# Refining a Minibinder for a Nocardia Knr4/Smi1-like Protein

The target is a Knr4/Smi1-like domain-containing protein from Nocardia.

Target sequence: MTYGSDTCKRDMVSFSRDLIESGFATSDSIIGCDAGEIAQVYSVAPDSFPIPGEYHAFLEQMGKQAGTLFRGTDLYFPRMLDSIDAAADISSEGLSLDHRFFFGHHQGYKVYFFELGSDAVYCYQEGYPEVTKLADNFLGFLRNAWVVQQKIREDTAALRGHTGQHSAASTIDSVESL

Starting binder: MRRRSRLLRLPPNVEVYILYKLGGRDYVIAARANSNRTWDELYSHVKDLPKGTPVRAYFVDLDDDDDGENAFAIDFIV

Computed backbone of the complex, before any changes:
Amino acid sequence: MTYGSDTCKRDMVSFSRDLIESGFATSDSIIGCDAGEIAQVYSVAPDSFPIPGEYHAFLEQMGKQAGTLFRGTDLYFPRMLDSIDAAADISSEGLSLDHRFFFGHHQGYKVYFFELGSDAVYCYQEGYPEVTKLADNFLGFLRNAWVVQQKIREDTAALRGHTGQHSAASTIDSVESL
Amino acid sequence: MRRRSRLLRLPPNVEVYILYKLGGRDYVIAARANSNRTWDELYSHVKDLPKGTPVRAYFVDLDDDDDGENAFAIDFIV
Repeated sequence: MTYGSDTCKRDMVSFSRDLIESGFATSDSIIGCDAGEIAQVYSVAPDSFPIPGEYHAFLEQMGKQAGTLFRGTDLYFPRMLDSIDAAADISSEGLSLDHRFFFGHHQGYKVYFFELGSDAVYCYQEGYPEVTKLADNFLGFLRNAWVVQQKIREDTAALRGHTGQHSAASTIDSVESL
Repeated sequence: MRRRSRLLRLPPNVEVYILYKLGGRDYVIAARANSNRTWDELYSHVKDLPKGTPVRAYFVDLDDDDDGENAFAIDFIV
């Protein structure tokens, strides 16, 4: 095993511990893939696609669940297997499927992928003109997503505290929606 | 399948907050939803806004399947 693979494994274990310490996970909600499950994940990648080492480490450590991280996103085995289908559904808007390994999707309208020869994480969102680079590597992608998830929790807590009431019709009228 | 009829993957009991900015003002639409909602139903709340208006929808799981409030966002352009 190469030196970089050992570092990737240690960094991913450390990330999972950070999730547990922060309350985003418990030891019971960090669930990795076995070798057969990992083989199924790689079966949807293009032939001979070099898998980034941090992604492999993610699959081993948290490939089936990482607490509440990525709620609403199909990032985990087995639902992430559908990511290529989500990409195909939106490819008519100009998204090329070539030389890309689609490893996740959010609600079918946003897909996440690696490009051949890069560790960077990219996404494409339906209705946008271009592919976006989200992070230089998979661990960076995970850490960015964690920051976003924390913001979402803060925003929703504030919204629930301010609106207090849960009526679509009343709220629409009072906010002057069309 | 067209994108508009695609199902949202929602928990069985969710509260939705749809946020957008118009004319320098912030607007919030609050609604209840469930796992049978489609993209077309989400767009129906904002379809009359100017094209290009960014929209964020927050979804809060009301059933507390996980400890604490679990929420996620969908971002799109009208």

All structures and binding effects here are model predictions, and experiments might show otherwise.

## The binder's strands

Step 1 changes the binder's arginine 9 to glutamine, alanine 71 to tyrosine and isoleucine 74 to tyrosine. The variant is predicted to greatly underperform the template, meaning the best design so far, here the starting binder. Arg9, in a loop, originally pairs with target Asp74, while Ala71 and Ile74, in strand 4, meet target Thr156 and Tyr109, respectively. Lost charge or added bulk could be responsible, but the variant cannot be placed reliably.

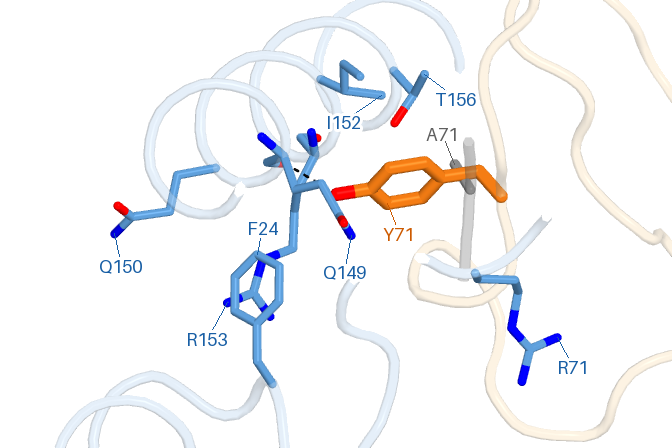
Alanine 71 to tyrosine near target Gln149 and Thr156, with the old side chain gray, the new one orange and target residues blue. The close-ups each come from a single predicted structure, whose polar contacts are dashed; the text goes by what most predictions agree on, which may be fewer bonds.

Step 2 changes tyrosine 20 to histidine, tyrosine 27 to phenylalanine and aspartate 75 to leucine. Predicted binding trails the template's by far. Of these strand residues, only Asp75 is well engaged beforehand, hydrogen bonding through its backbone to target Tyr109 and Gln125. Without a dependable pose, the cause remains unclear.

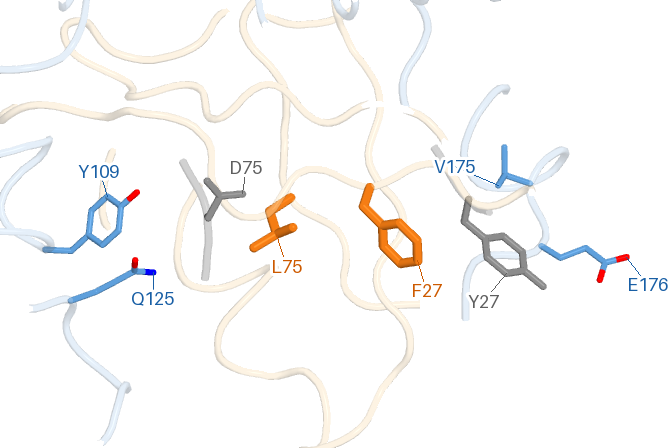
Tyrosine 27 to phenylalanine and aspartate 75 to leucine, overlaid on the template's pose, near target Tyr109, Gln125 and Val175.

In step 3, upon changing tyrosine 17 to serine and glutamate 69 to glutamine, the complex is predicted to form less readily. Tyr17, in strand 1, covers target Leu159 and Arg160, whereas serine only grazes Leu159. This lost packing probably outweighs the contacts that loop residue Gln69 makes with target Phe24 and Arg153.

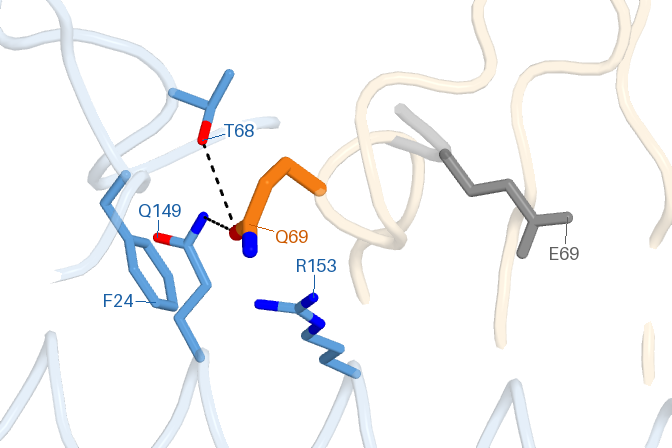
Glutamate 69 to glutamine near target Phe24 and Arg153, with the template overlaid on the new pose.

Step 4, tyrosine 58 to lysine with isoleucine 74 to threonine, seems to hurt predicted binding severely. Tyr58, in strand 3, lies along a target helix at Ile152, Asp155, Thr156 and Leu159, hydrogen bonding to Asp155. No trustworthy pose emerges, but both replacements plausibly sacrifice useful nonpolar surface.

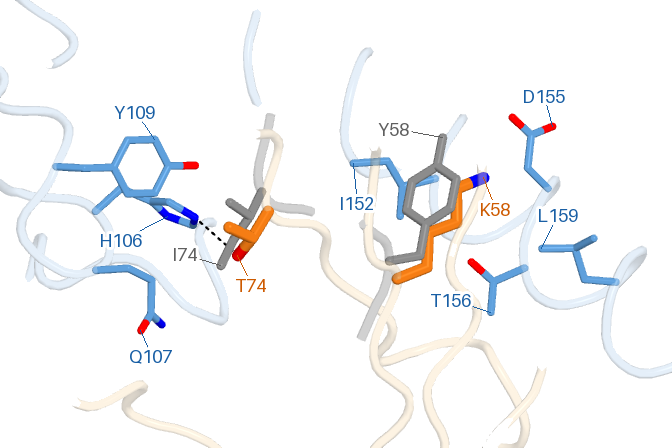
Tyrosine 58 to lysine and isoleucine 74 to threonine near target Tyr109, Ile152 and Asp155.

Step 5 changes tyrosine 58 to phenylalanine, glutamate 69 to glutamine and alanine 73 to histidine. These are expected to leave the binder holding far less tightly. The pose shifts, and Phe58, lacking a hydroxyl, loses target Asp155 and Leu159. His73 keeps alanine's contacts with target His106 and Ile152. The hydroxyl may therefore matter, although its effect is not isolated.

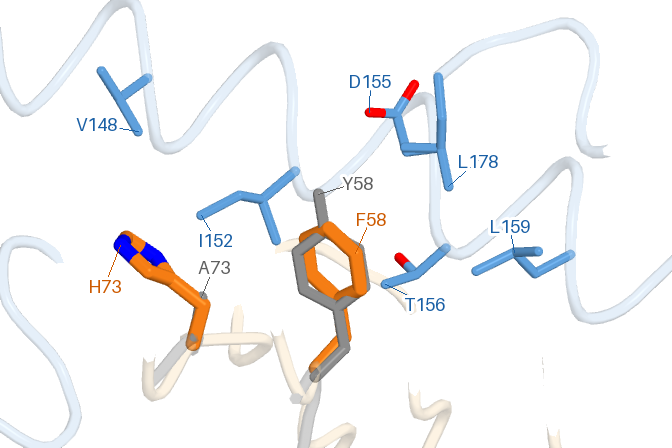
Tyrosine 58 to phenylalanine and alanine 73 to histidine near target Ile152, Asp155 and Thr156.

Step 6 builds a variant with valine 28 to tyrosine, alanine 30 to leucine and phenylalanine 72 to asparagine. It is predicted to be much the weaker binder. Phe72, in strand 4, rests against target Arg71, Gly72 and Gln107, of which asparagine retains only Arg71. Tyr28 reaches more of the target in the shifted pose, apparently without compensating.

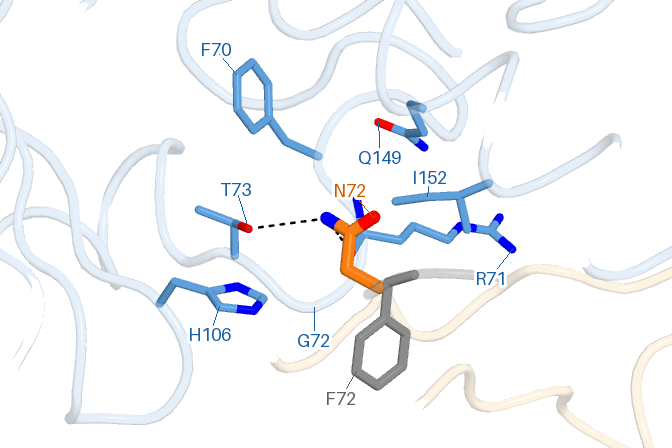
Phenylalanine 72 to asparagine near target Arg71, Gly72 and His106.

## The amino-terminal loop and the periphery

Step 7 assesses arginine 3 to isoleucine, arginine 6 to alanine and isoleucine 74 to tyrosine. The modelled binder falls far short of the template. Both loop arginines form salt bridges with target Glu126, while their replacements make no lasting contact. Lost electrostatic attraction is a likely contributor, though the pose also moves and position 74 loses target Gln107.

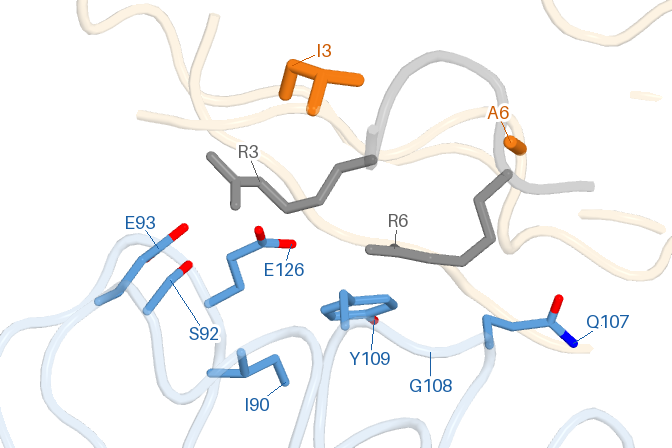
Arginine 3 to isoleucine and arginine 6 to alanine near target Gly108, Tyr109 and Glu126.

Step 8 changes valine 14 to alanine, alanine 31 to isoleucine and arginine 37 to phenylalanine. Predicted binding resembles that of the template, which is retained. None of these strand or loop positions steadily engages the target before or after, which probably explains their tolerance.

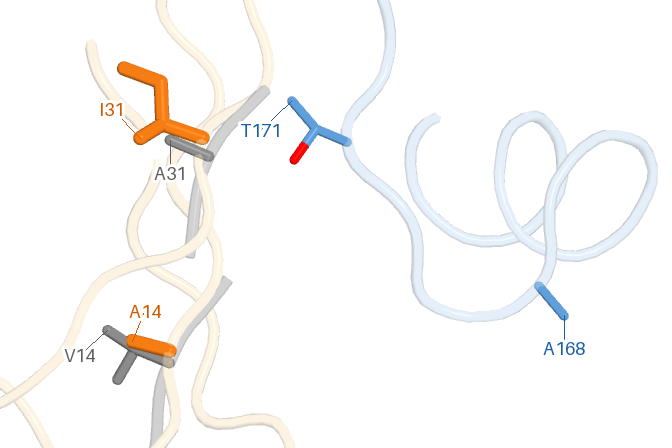
Valine 14 to alanine and alanine 31 to isoleucine, with target Ala168 and Thr171.

In step 9, upon changing methionine 1 to histidine, alanine 30 to threonine and tryptophan 39 to phenylalanine, the complex is predicted to form more readily. Thr30 gains a backbone hydrogen bond with target Ser174, and its strand 2 neighbours engage Ser177 and Leu178 in the target's tail. His1 makes no steady contact, and Phe39, in the binder's helix, gives up target Gln107 and Tyr109. Pairing with the tail may explain the gain, but no single replacement can be credited. All three enter the template.

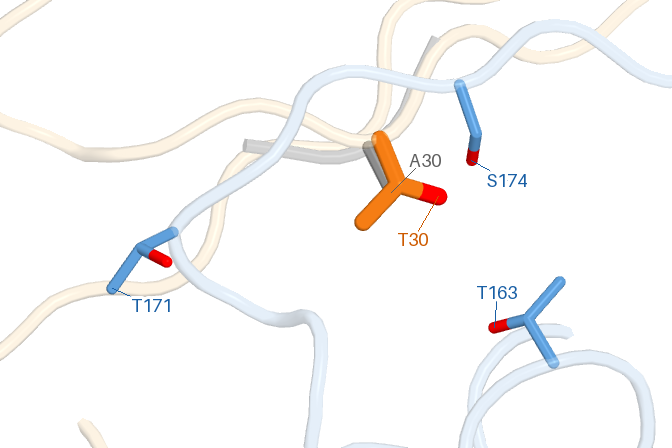
Alanine 30 to threonine near target Thr171 and Ser174.

## The target's tail, helix and loops

Step 10, aspartate 26 to threonine with glycine 68 to aspartate, seems neutral for predicted binding and is not adopted. The backbone at binder position 26 switches partners from target Leu178 to Ile172, while Asp68 only brushes the target helix. The tail may accommodate different arrangements about equally well.

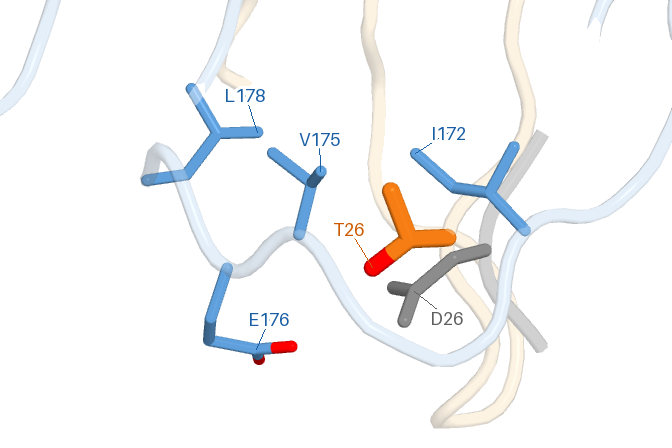
Aspartate 26 to threonine near target Ile172 and Leu178.

Step 11 changes threonine 30 to histidine, tyrosine 58 to arginine and isoleucine 77 to methionine. The expected result is a far looser hold. His30 loses the bond to target Ser174, and Arg58 keeps only target Ile152, while Met77 still meets target Tyr128. A flexible, charged side chain again appears a poor substitute for the ring of Tyr58.

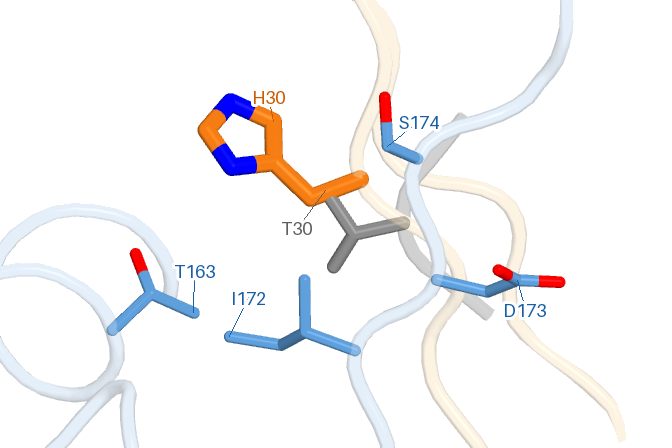
Threonine 30 to histidine near target Ile172, Asp173 and Ser174.

Step 12 builds a variant with arginine 25 to phenylalanine, aspartate 26 to tyrosine and alanine 71 to glutamate. It is computed to be the weaker binder. Glu71 gains a salt bridge with target Arg153, but the pose shifts and strand 2 loses hydrogen bonds to target Glu176 and Ser177. The added charge pair apparently cannot offset the losses.

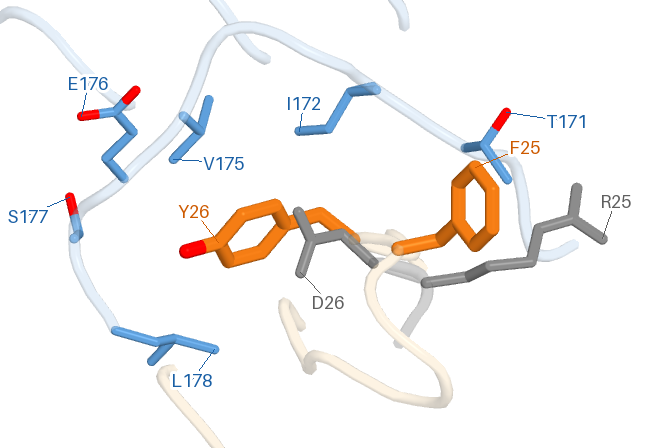
Arginine 25 to phenylalanine and aspartate 26 to tyrosine near target Ile172, Ser177 and Leu178.

Step 13 assesses arginine 32 to serine and phenylalanine 72 to asparagine. The binder is predicted to perform far below the template. Ser32 relinquishes target Ser170 and Thr171, and Asn72 merely skims target Arg71, Gly72, His106 and Gln107, where phenylalanine sits closely. Together with step 6, this suggests that the site favors a broad ring over a small amide.

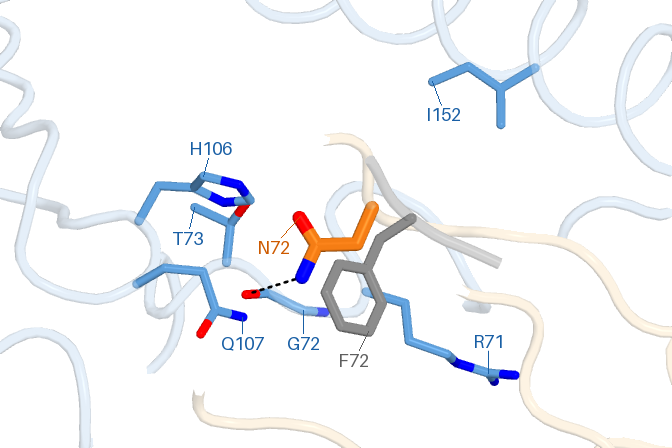
Phenylalanine 72 to asparagine near target Arg71, His106 and Gln107.

Step 14 changes valine 28 to alanine and alanine 73 to leucine. Modelled binding trails the template's. Val28 touches target Leu159 and Leu178 and pairs with the backbone of Glu176, all of which alanine loses as the pose shifts. Leu73 preserves the existing contacts, so the shortened residue 28 is the likelier cause.

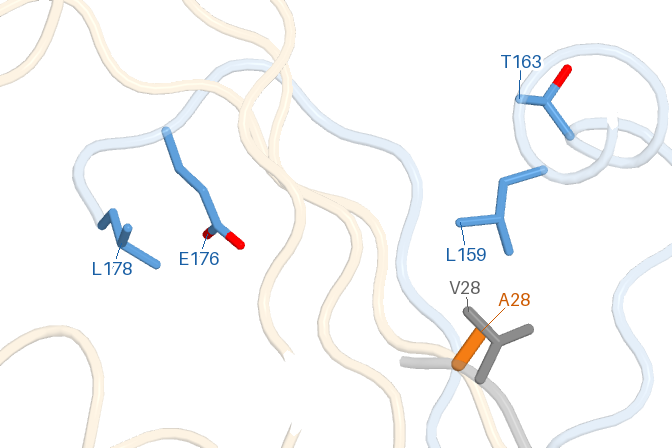
Valine 28 to alanine near target Leu159, Glu176 and Leu178.

In step 15, upon changing arginine 2 to isoleucine and alanine 73 to lysine, the complex is predicted to form more readily. Position 2, previously unengaged, now lies against target Tyr109. Lys73 keeps target His106 and Ile152 and adds Val148, presumably through its long aliphatic stem. The shifted pose also pairs binder Arg3 and Arg6 with target Asp89, though bonds to the tail disappear. Either replacement could be responsible, and both enter the template.

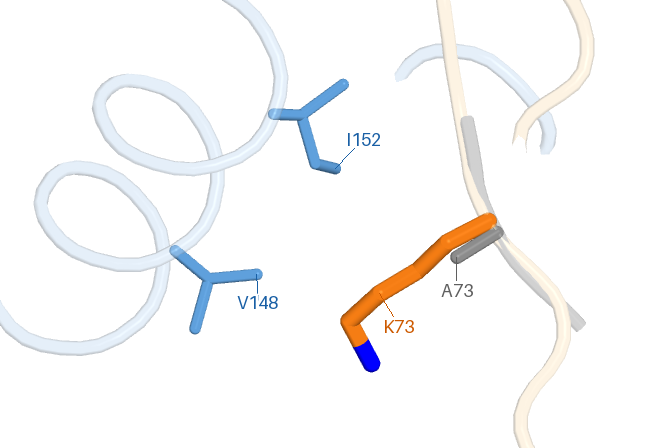
Alanine 73 to lysine near target Val148 and Ile152.

Step 16, combining arginine 9 to aspartate, aspartate 26 to glutamine and asparagine 34 to aspartate, seems to hurt predicted binding. Asp9 pairs with target Arg79, a like charge for the original arginine, but forfeits target Asp74 and Gln107. Gln26 engages the tail, Asp34 stays unengaged, and binder Arg3 and Arg6 lose contacts. Disturbing the amino-terminal loop probably costs more than the tail repays.

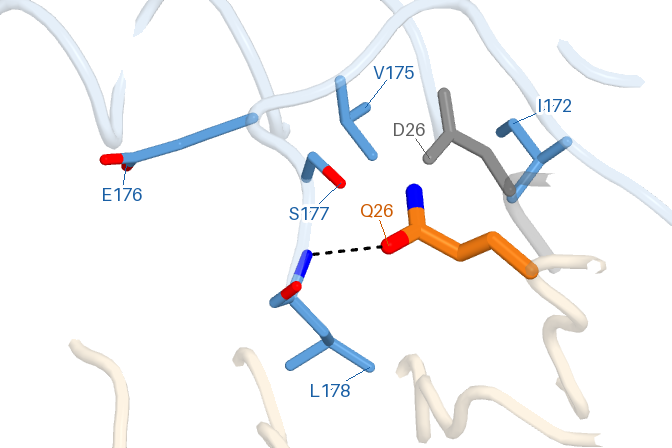
Aspartate 26 to glutamine near target Ile172 and Leu178.

## The whole interface

The best design comes from step 15 and is predicted to bind far better than the start. It carries the replacements His1, Ile2, Thr30, Phe39 and Lys73.

Final binder: HIRRSRLLRLPPNVEVYILYKLGGRDYVITARANSNRTFDELYSHVKDLPKGTPVRAYFVDLDDDDDGENAFKIDFIV

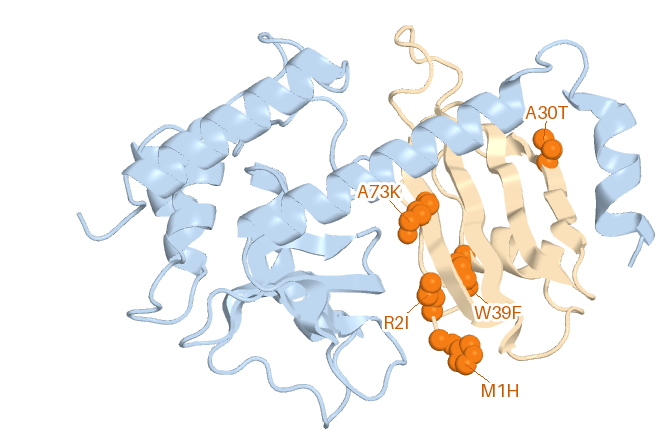
The final complex, with the target pale blue, the binder pale orange and side chains that differ from the start as orange spheres.

The predictions favor a binder that covers the target helix from Val148 to Arg160, using tyrosines at 17 and 58, aliphatic side chains at 19, 28 and 60, and lysine at 73. They also favor phenylalanine at 72 against target Arg71, Gly72 and Gln107, and isoleucines at 2 and 74 against target Tyr109. Arginines at 3 and 6 complement target Asp89 and Glu126, as Arg9 does target Asp74.

Because replacements always come in groups, these preferences are inferences. They argue against removing those arginines, shrinking residues 17, 28 or 72, replacing Tyr58, or pursuing the target's variably placed tail at the expense of these anchors.